# Antibody edits against a Rieske domain-containing protein

The target, a Rieske domain-containing protein from a Pelagibacterales bacterium: MVNSNSNIYKGYNQAKPVGYDKEISHTNFGTPGGEYLRRYWHPVALTSEVSTTPLQIKILGEDLVIFKTTKNKIGLVHKNCPHRRASLVYGKCETNGIRCCYHGWLFSPDGEILETPGEDPDSKQAEQVRKKFKLGAYPIKEFNGIVFAYMGPPEKIPHFLIMMRMKFQIL

The starting antibody Fv, numbered sequentially along VH and VL: VH: EVQLQQSGAELVRPGASVKLSCTASGFSVSDYNIHWVKQRPEQGLEWIGRISITIDDTEYDPSFQGKATITADTSSNTAYLELSSLTSEDTAVYYCTRSKLFGLGPFDYWGQGTSVTVSS VL: DIQMTQSPASLSASVGETVTITCRASGNVYKKLAWYQQKQGKSPQLLVYNADDLADGVPSRFSGSGSGTQYSLKINSLQPEDFGSYYCQHNLDSDPITFGGGTKLEVK

Backbone model:
Amino acid sequence: MVNSNSNIYKGYNQAKPVGYDKEISHTNFGTPGGEYLRRYWHPVALTSEVSTTPLQIKILGEDLVIFKTTKNKIGLVHKNCPHRRASLVYGKCETNGIRCCYHGWLFSPDGEILETPGEDPDSKQAEQVRKKFKLGAYPIKEFNGIVFAYMGPPEKIPHFLIMMRMKFQIL
Amino acid sequence: EVQLQQSGAELVRPGASVKLSCTASGFSVSDYNIHWVKQRPEQGLEWIGRISITIDDTEYDPSFQGKATITADTSSNTAYLELSSLTSEDTAVYYCTRSKLFGLGPFDYWGQGTSVTVSS
Amino acid sequence: DIQMTQSPASLSASVGETVTITCRASGNVYKKLAWYQQKQGKSPQLLVYNADDLADGVPSRFSGSGSGTQYSLKINSLQPEDFGSYYCQHNLDSDPITFGGGTKLEVK
């Protein structure tokens, strides 16, 4: 059956920076500081900044794109399309996700491949691509005009409101 | 063993409100989305909405906005459906069910249903 | 809002027959489609998800297929326990979840 916390949001498992070894950051993926901070929900954008125009941001050493679909669903995904590594900053936000500008692959806000134009959607090859490859994505939450994201292991996600109360009550 | 245990049948008057409960065992309600589904006598299934406790989010079908309110309490591992301003059209069996927290997968486990009868 | 049109509304068949139930979406649901069985007086139970993946414990005589807007549930060699109602359901994230109108499968 479907397990309780399957890795639909696989951004954490796909966080392998290329060219990011040069950055001085105690928060990069795999560092002690980065792993600690990833266990919490973090602000990543103002709600007012997120639109149907993709916005590039860098959080915890990762290059990401935050976007809003035309139905107001927010996604936070890795910047590079897994097909040809084209930047999703130049993608088109549509009703169901973000469309890569290079070959027109469509990704949902949770990083699933919805369309691969130029292939028969019923073919076994297209099915295998959709099952095998996913765009790294992170869960998000809007709260009080701020968009938060969780970039840690999916099975360790803290309760949003409990985390906010505990974090701000430590004096 | 995964279970969703729902509250007992309700007989209510038009214009009143009712609050149904759905208690989970074998899993935490905070690890899943909890959904509510309506089934009128001899009719099909209608999705009412869902709550995602961990991300503090709810979503409703447009036809149930203003009619239904979905809440949950993690300390009792229970989700709730409140229906307001009841009419005869609210007479139905109400199911709770779950899906995985992210990705909105299928409804893999269902409660036994709660019958609500609205009679004048 | 995506509407699911399910056909036929009812179907009579004998044990051992093969039946097919169809579900048409008013827009592409990208295989985010599930099938449920509901026996008389019981809760629905998941049969198929993602259009063609069988749920755990579901007999292999059940199979789902389809893509885009057209989906089918096939039941090979009907058994006595297969009679009841069947519902399709989309779970595309950008739209409210909706069910098909159902198919009542009755013994002939």

All structures and binding effects here were computed and would need experiments to confirm them.

## Trial 1: VH T54V

The main point about VH T54V, in CDR-H2, is that it left predicted binding about the same, so it was not kept. Like threonine, valine lay against target I157 and H159 and formed a backbone-to-backbone hydrogen bond with target F160. That bond needs no particular side chain, and the threonine hydroxyl appeared dispensable.

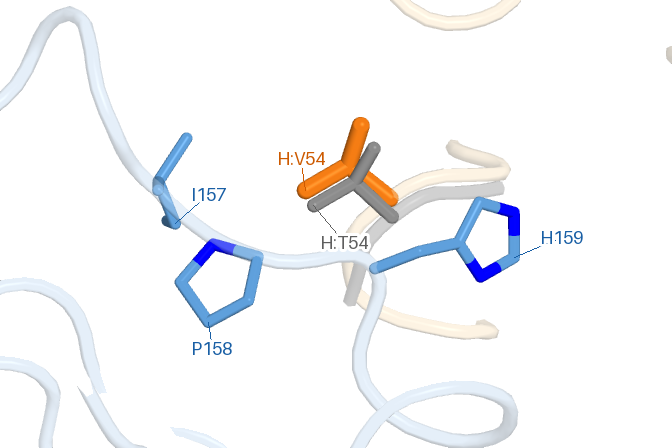
VH T54V beside target I157, P158 and H159, with the old side chain gray, the new one orange and target residues blue. Here and below, any dashes link polar atoms that lie close in one sampled model; some don't hold up in repeat predictions, and the text doesn't count them.

## Trial 2: VL D56T

The predicted affinity of the VL D56T variant came out about even with the starting design. This CDR-L2 residue still rested on target M1 and added a hydrogen bond to its backbone. Chain ends are often mobile, which may explain why the bond earned little. Aspartate stayed.

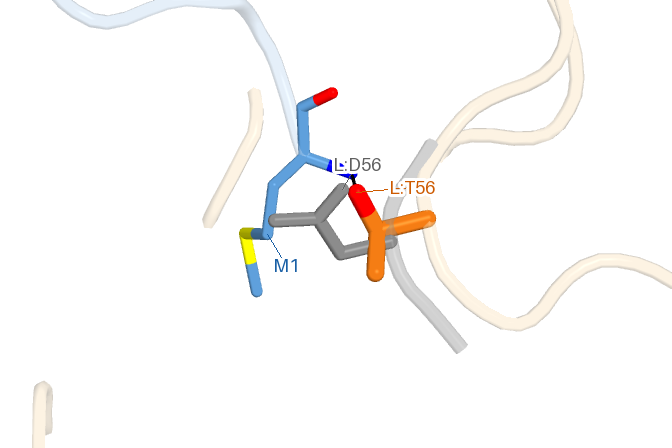
VL D56T beside target M1.

## Trial 3: VL Y30S, D52E and L92M

Carrying VL Y30S, D52E and L92M, one in each light-chain CDR, the binder was predicted to attach far less firmly, and the edits were dropped. VL Y30 had covered target N96, L114 and E115 and hydrogen-bonded to E115. VL D52 had sat near the similarly charged target E127, while VL L92 had grazed target N96. The variant could not be placed reliably, so its contacts were unknown. Losing the aromatic ring was one plausible cause.

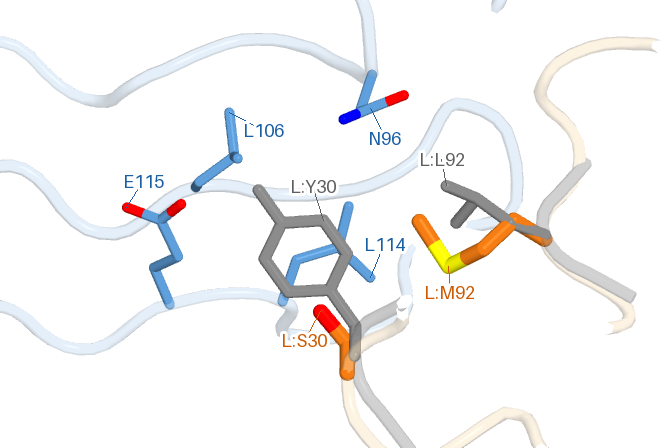
VL Y30S and L92M laid onto the earlier design's pose, near target N96, L106, L114 and E115.

## Trial 4: VL A55Y

On balance, the VL A55Y mutant looked neutral in the predictions and was not retained. The CDR-L2 alanine had touched target M1, whereas tyrosine found no lasting partner. VH P106 and VL Y49 also lost contact with target V2, and VL D52 no longer lay near target E127. Either these contacts with the target's N-terminus mattered little or reduced repulsion offset their loss.

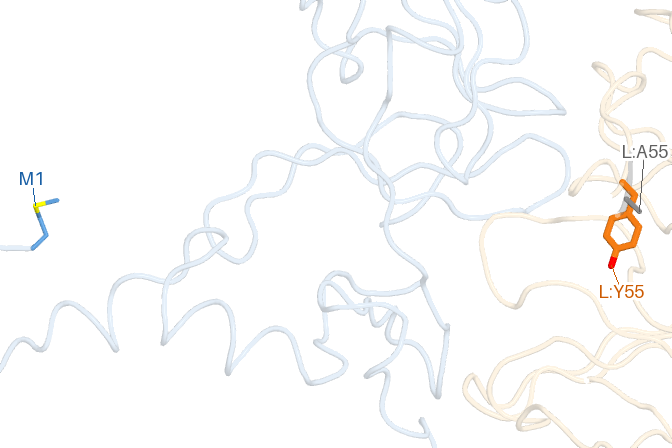
VL A55Y near target M1.

## Trial 5: VL Y30L and L92G

Put simply, VL Y30L and L92G made the modelled binding far weaker, and both were discarded. Again no dependable binding pose emerged. Leucine is hydrophobic but lacks the flat ring and hydroxyl that tyrosine had presented to target N96, L114 and E115. Glycine also removed the side chain that had brushed target N96, so neither edit could be blamed alone.

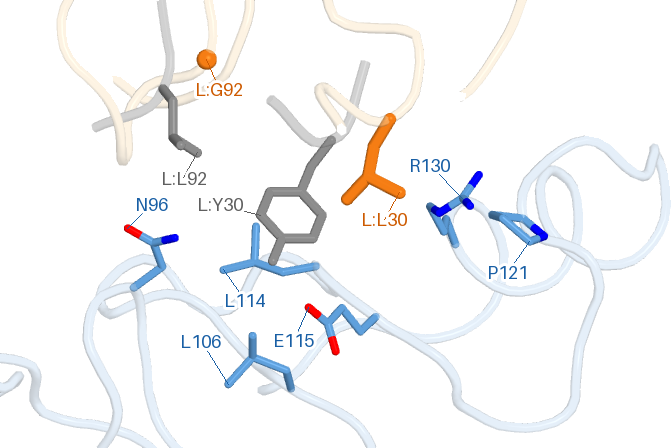
VL Y30L and L92G with target N96, L106, L114, E115, P121 and R130.

## Trial 6: VH S30N and D31Y

For VH S30N and D31Y, both in CDR-H1, the predicted verdict was better binding, and the pair became the best design so far. Asparagine preserved serine's hydrogen bond to target H159, though not its packing. Aspartate had lacked a steady partner, whereas tyrosine lightly touched target N7, P154, E155 and I157. Added reach, or removal of a negative charge near E155, may have helped. The gain came despite VL Y30 losing its hydrogen bond to target E115.

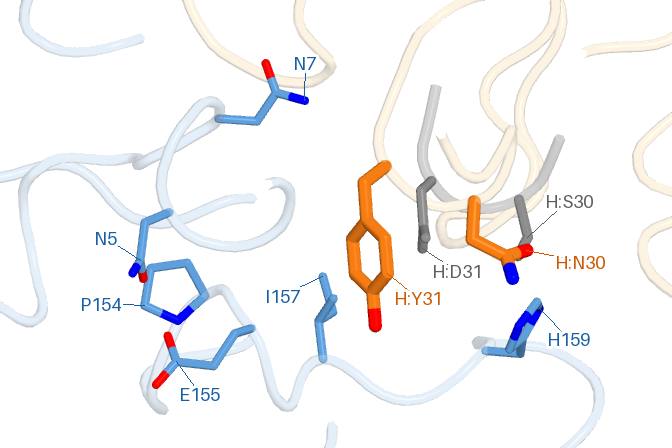
VH S30N and D31Y near target N7, P154, E155, I157 and H159.

## Trial 7: VH I53S and E59W, VL S94G

What mattered about VH I53S, VH E59W and VL S94G was that together they left predicted binding essentially unchanged. In CDR-H2, position 53 exchanged a glancing contact with target H159 for a backbone hydrogen bond, and neither residue at 59 engaged the target. In CDR-L3, glycine gave up serine's hydrogen bond to target N96 and only skimmed target K71. VL D93 gained a salt bridge to target K73, and VL Y30 recovered its bond to target E115. Gains and losses may have cancelled, and none of the edits was kept.

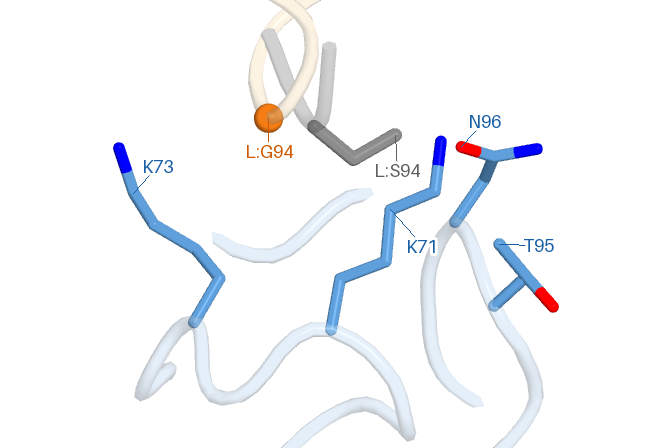
VL S94G near target K71, K73, T95 and N96.

## Trial 8: VH L104R

The computed affinity of the VH L104R variant came out ahead of the best design so far, and the edit was carried forward. The CDR-H3 leucine had made no consistent contact. Arginine lay near target K73, a pairing of positive charges that did not explain the gain. Elsewhere, VH Y31 settled against target E155 and hydrogen-bonded to its backbone, so the benefit may have been indirect.

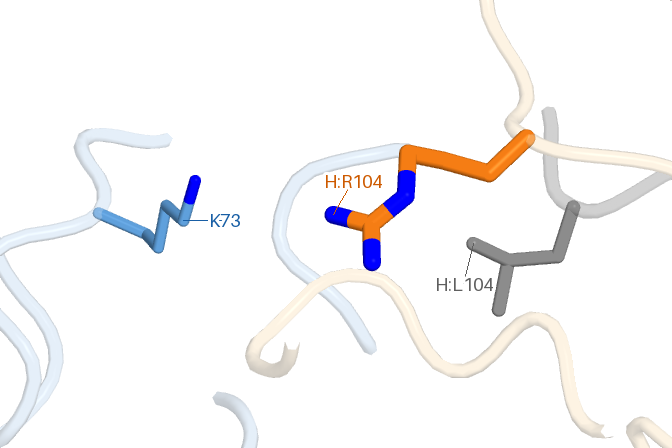
VH L104R near target K73, with the old binder laid onto the new pose.

## Trial 9: VL Y30T and D53H

With VL Y30T and D53H, the binder was expected to hold the target far less firmly, and both edits were rejected. VL Y30 had spanned target N96, L106, L114 and E115, a surface too broad for threonine. VL D53 had been near target E127, so removing its charge might have eased repulsion, but no trustworthy pose was available to show this. As in trials 3 and 5, a large loss accompanied replacement of VL Y30.

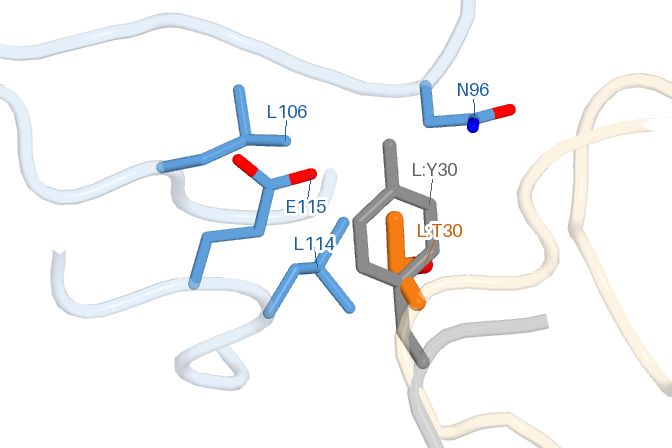
VL Y30T with target N96, L106, L114 and E115.

## Trial 10: VL L92I and D95T

Taken as a whole, the VL L92I and D95T mutant looked like a step backward in predicted binding and was set aside. Both positions lie in CDR-L3. Isoleucine maintained leucine's contact with target N96, but neutral threonine could not replace aspartate's salt bridge to target K71. That lost charge pair was the likelier cause, although VL K31 also stopped packing against target R130.

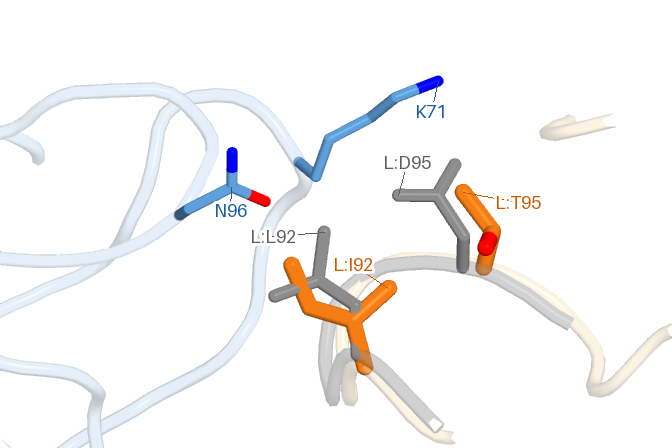
VL L92I and D95T near target N96 and K71.

## Trial 11: VH Y32D and VL S94N

In short, VH Y32D and VL S94N loosened the predicted grip on the target and were not adopted. The CDR-H1 edit removed a faint contact with target S4. At VL 94, asparagine retained a hydrogen bond to the target T95 backbone and touched target K73, but lost the bond to target N96. VH Y31 also let go of target E155, and VH T74 of target H159, so the cost could have arisen in either chain.

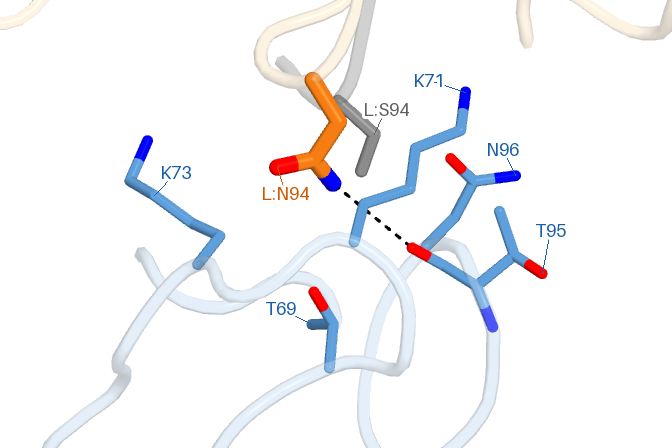
VL S94N near target K71, K73, T95 and N96.

## Trial 12: VH Y31R, T54A and I55T

For VH Y31R, T54A and I55T, the computed verdict was stronger binding, making this the best design so far. Arginine gave up tyrosine's hydrogen bond to the target E155 backbone and its contact with target I157. It lay against target P154 and E155, where a positive charge plausibly suited the glutamate. Alanine kept both the I157 contact and the backbone bond to target F160. Threonine, like isoleucine, met target W41 and K141, and added a backbone hydrogen bond to K141.

Nearby, VH N30 switched its hydrogen bond from target H159 to the I157 backbone, while VH D56 traded its K141 interactions for a bond to H159. VH R50 came near the similarly charged target K73. No single edit could be credited.

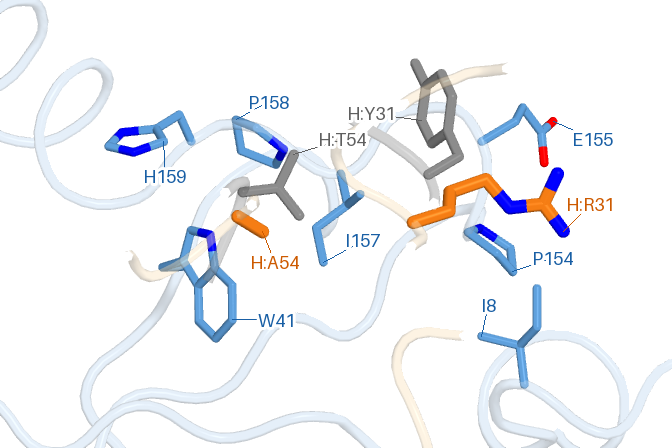
VH Y31R and T54A near target W41, P154, E155, I157 and H159.

## Trial 13: VH R31D and VL S94P

The lesson of VH R31D and VL S94P was that they weakened the predicted interaction, so neither was kept. Aspartate lost arginine's packing against target P154 and E155, only brushing E155 and I157 and putting acid near acid. Proline touched target K71 and K73 but had no hydroxyl to bond with target N96. Either edit could have contributed, as could shifts in CDR-H3, where VH L101 and F102 left target P139 and D110, respectively, and met I157.

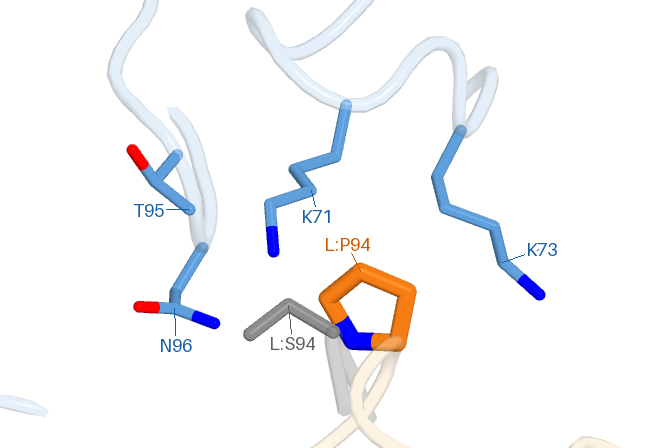
VL S94P near target K71, K73, T95 and N96.

## Trial 14: VH R31D and T55M, VL K31H

The predicted affinity of the variant with VH R31D, VH T55M and VL K31H fell behind the best design so far, and it was dropped. Aspartate again lost the P154 and E155 packing, instead forming a backbone hydrogen bond with target N7. Methionine kept the contact with target W41 and the backbone bond to K141, but no longer packed against K141. In CDR-L1, histidine replaced a like-charge pairing with a hydrogen bond to target R130. That apparent gain was perhaps outweighed, since VH D57 also lost its salt bridge to target K141 and VH D56 its bond to H159.

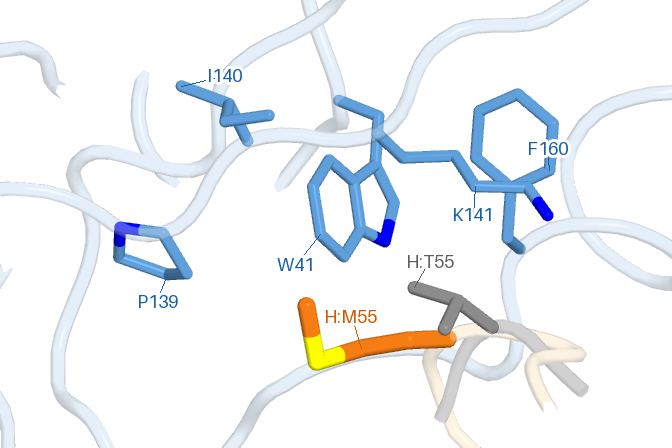
VH T55M near target W41, P139, K141 and F160.

## The final design

The best design overall came from trial 12 and carried VH S30N, D31R, T54A, I55T and L104R. It was predicted to bind far better than the start, with a confidently modelled interface.

Its sequence: VH: EVQLQQSGAELVRPGASVKLSCTASGFSVNRYNIHWVKQRPEQGLEWIGRISIATDDTEYDPSFQGKATITADTSSNTAYLELSSLTSEDTAVYYCTRSKLFGRGPFDYWGQGTSVTVSS VL: DIQMTQSPASLSASVGETVTITCRASGNVYKKLAWYQQKQGKSPQLLVYNADDLADGVPSRFSGSGSGTQYSLKINSLQPEDFGSYYCQHNLDSDPITFGGGTKLEVK

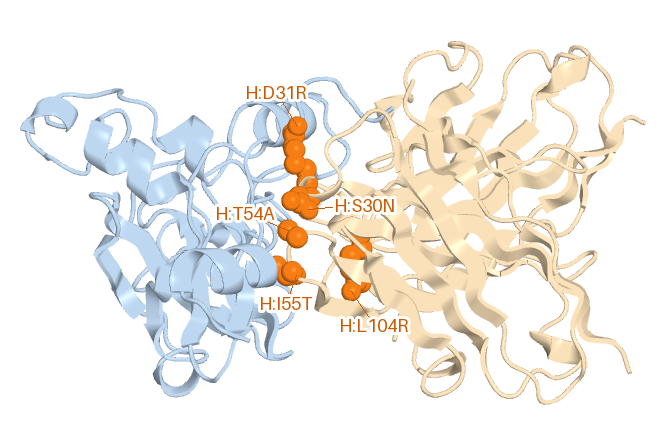
The final complex, with the target pale blue, the binder pale orange and side chains that differ from the start as orange spheres.

## What the predictions favor

On the light chain, the predictions favor a broad aromatic side chain at VL 30, covering target N96, L106, L114 and E115. Every variant lacking that tyrosine fared far worse, although each carried other edits. They also favor an acid at VL 95 opposite target K71, and serine over asparagine or proline at VL 94, again on evidence from combined edits.

On the heavy chain, they favor a long, non-acidic residue at VH 31 beside target P154 and E155, and a hydrogen-bonding one at VH 30. A small side chain suffices at VH 54, whose backbone pairs with target F160, and threonine suits VH 55 against target W41 and K141. Arginine at VH 104 was the only isolated improvement, though its mechanism remained unclear. VH F102, lying across target I8, Y9, D110 and A137 to P139, looks central but was never varied.

The changes to avoid are replacing VL Y30, neutralizing VL D95 and returning aspartate to VH 31. Edits facing target M1 brought no predicted gain.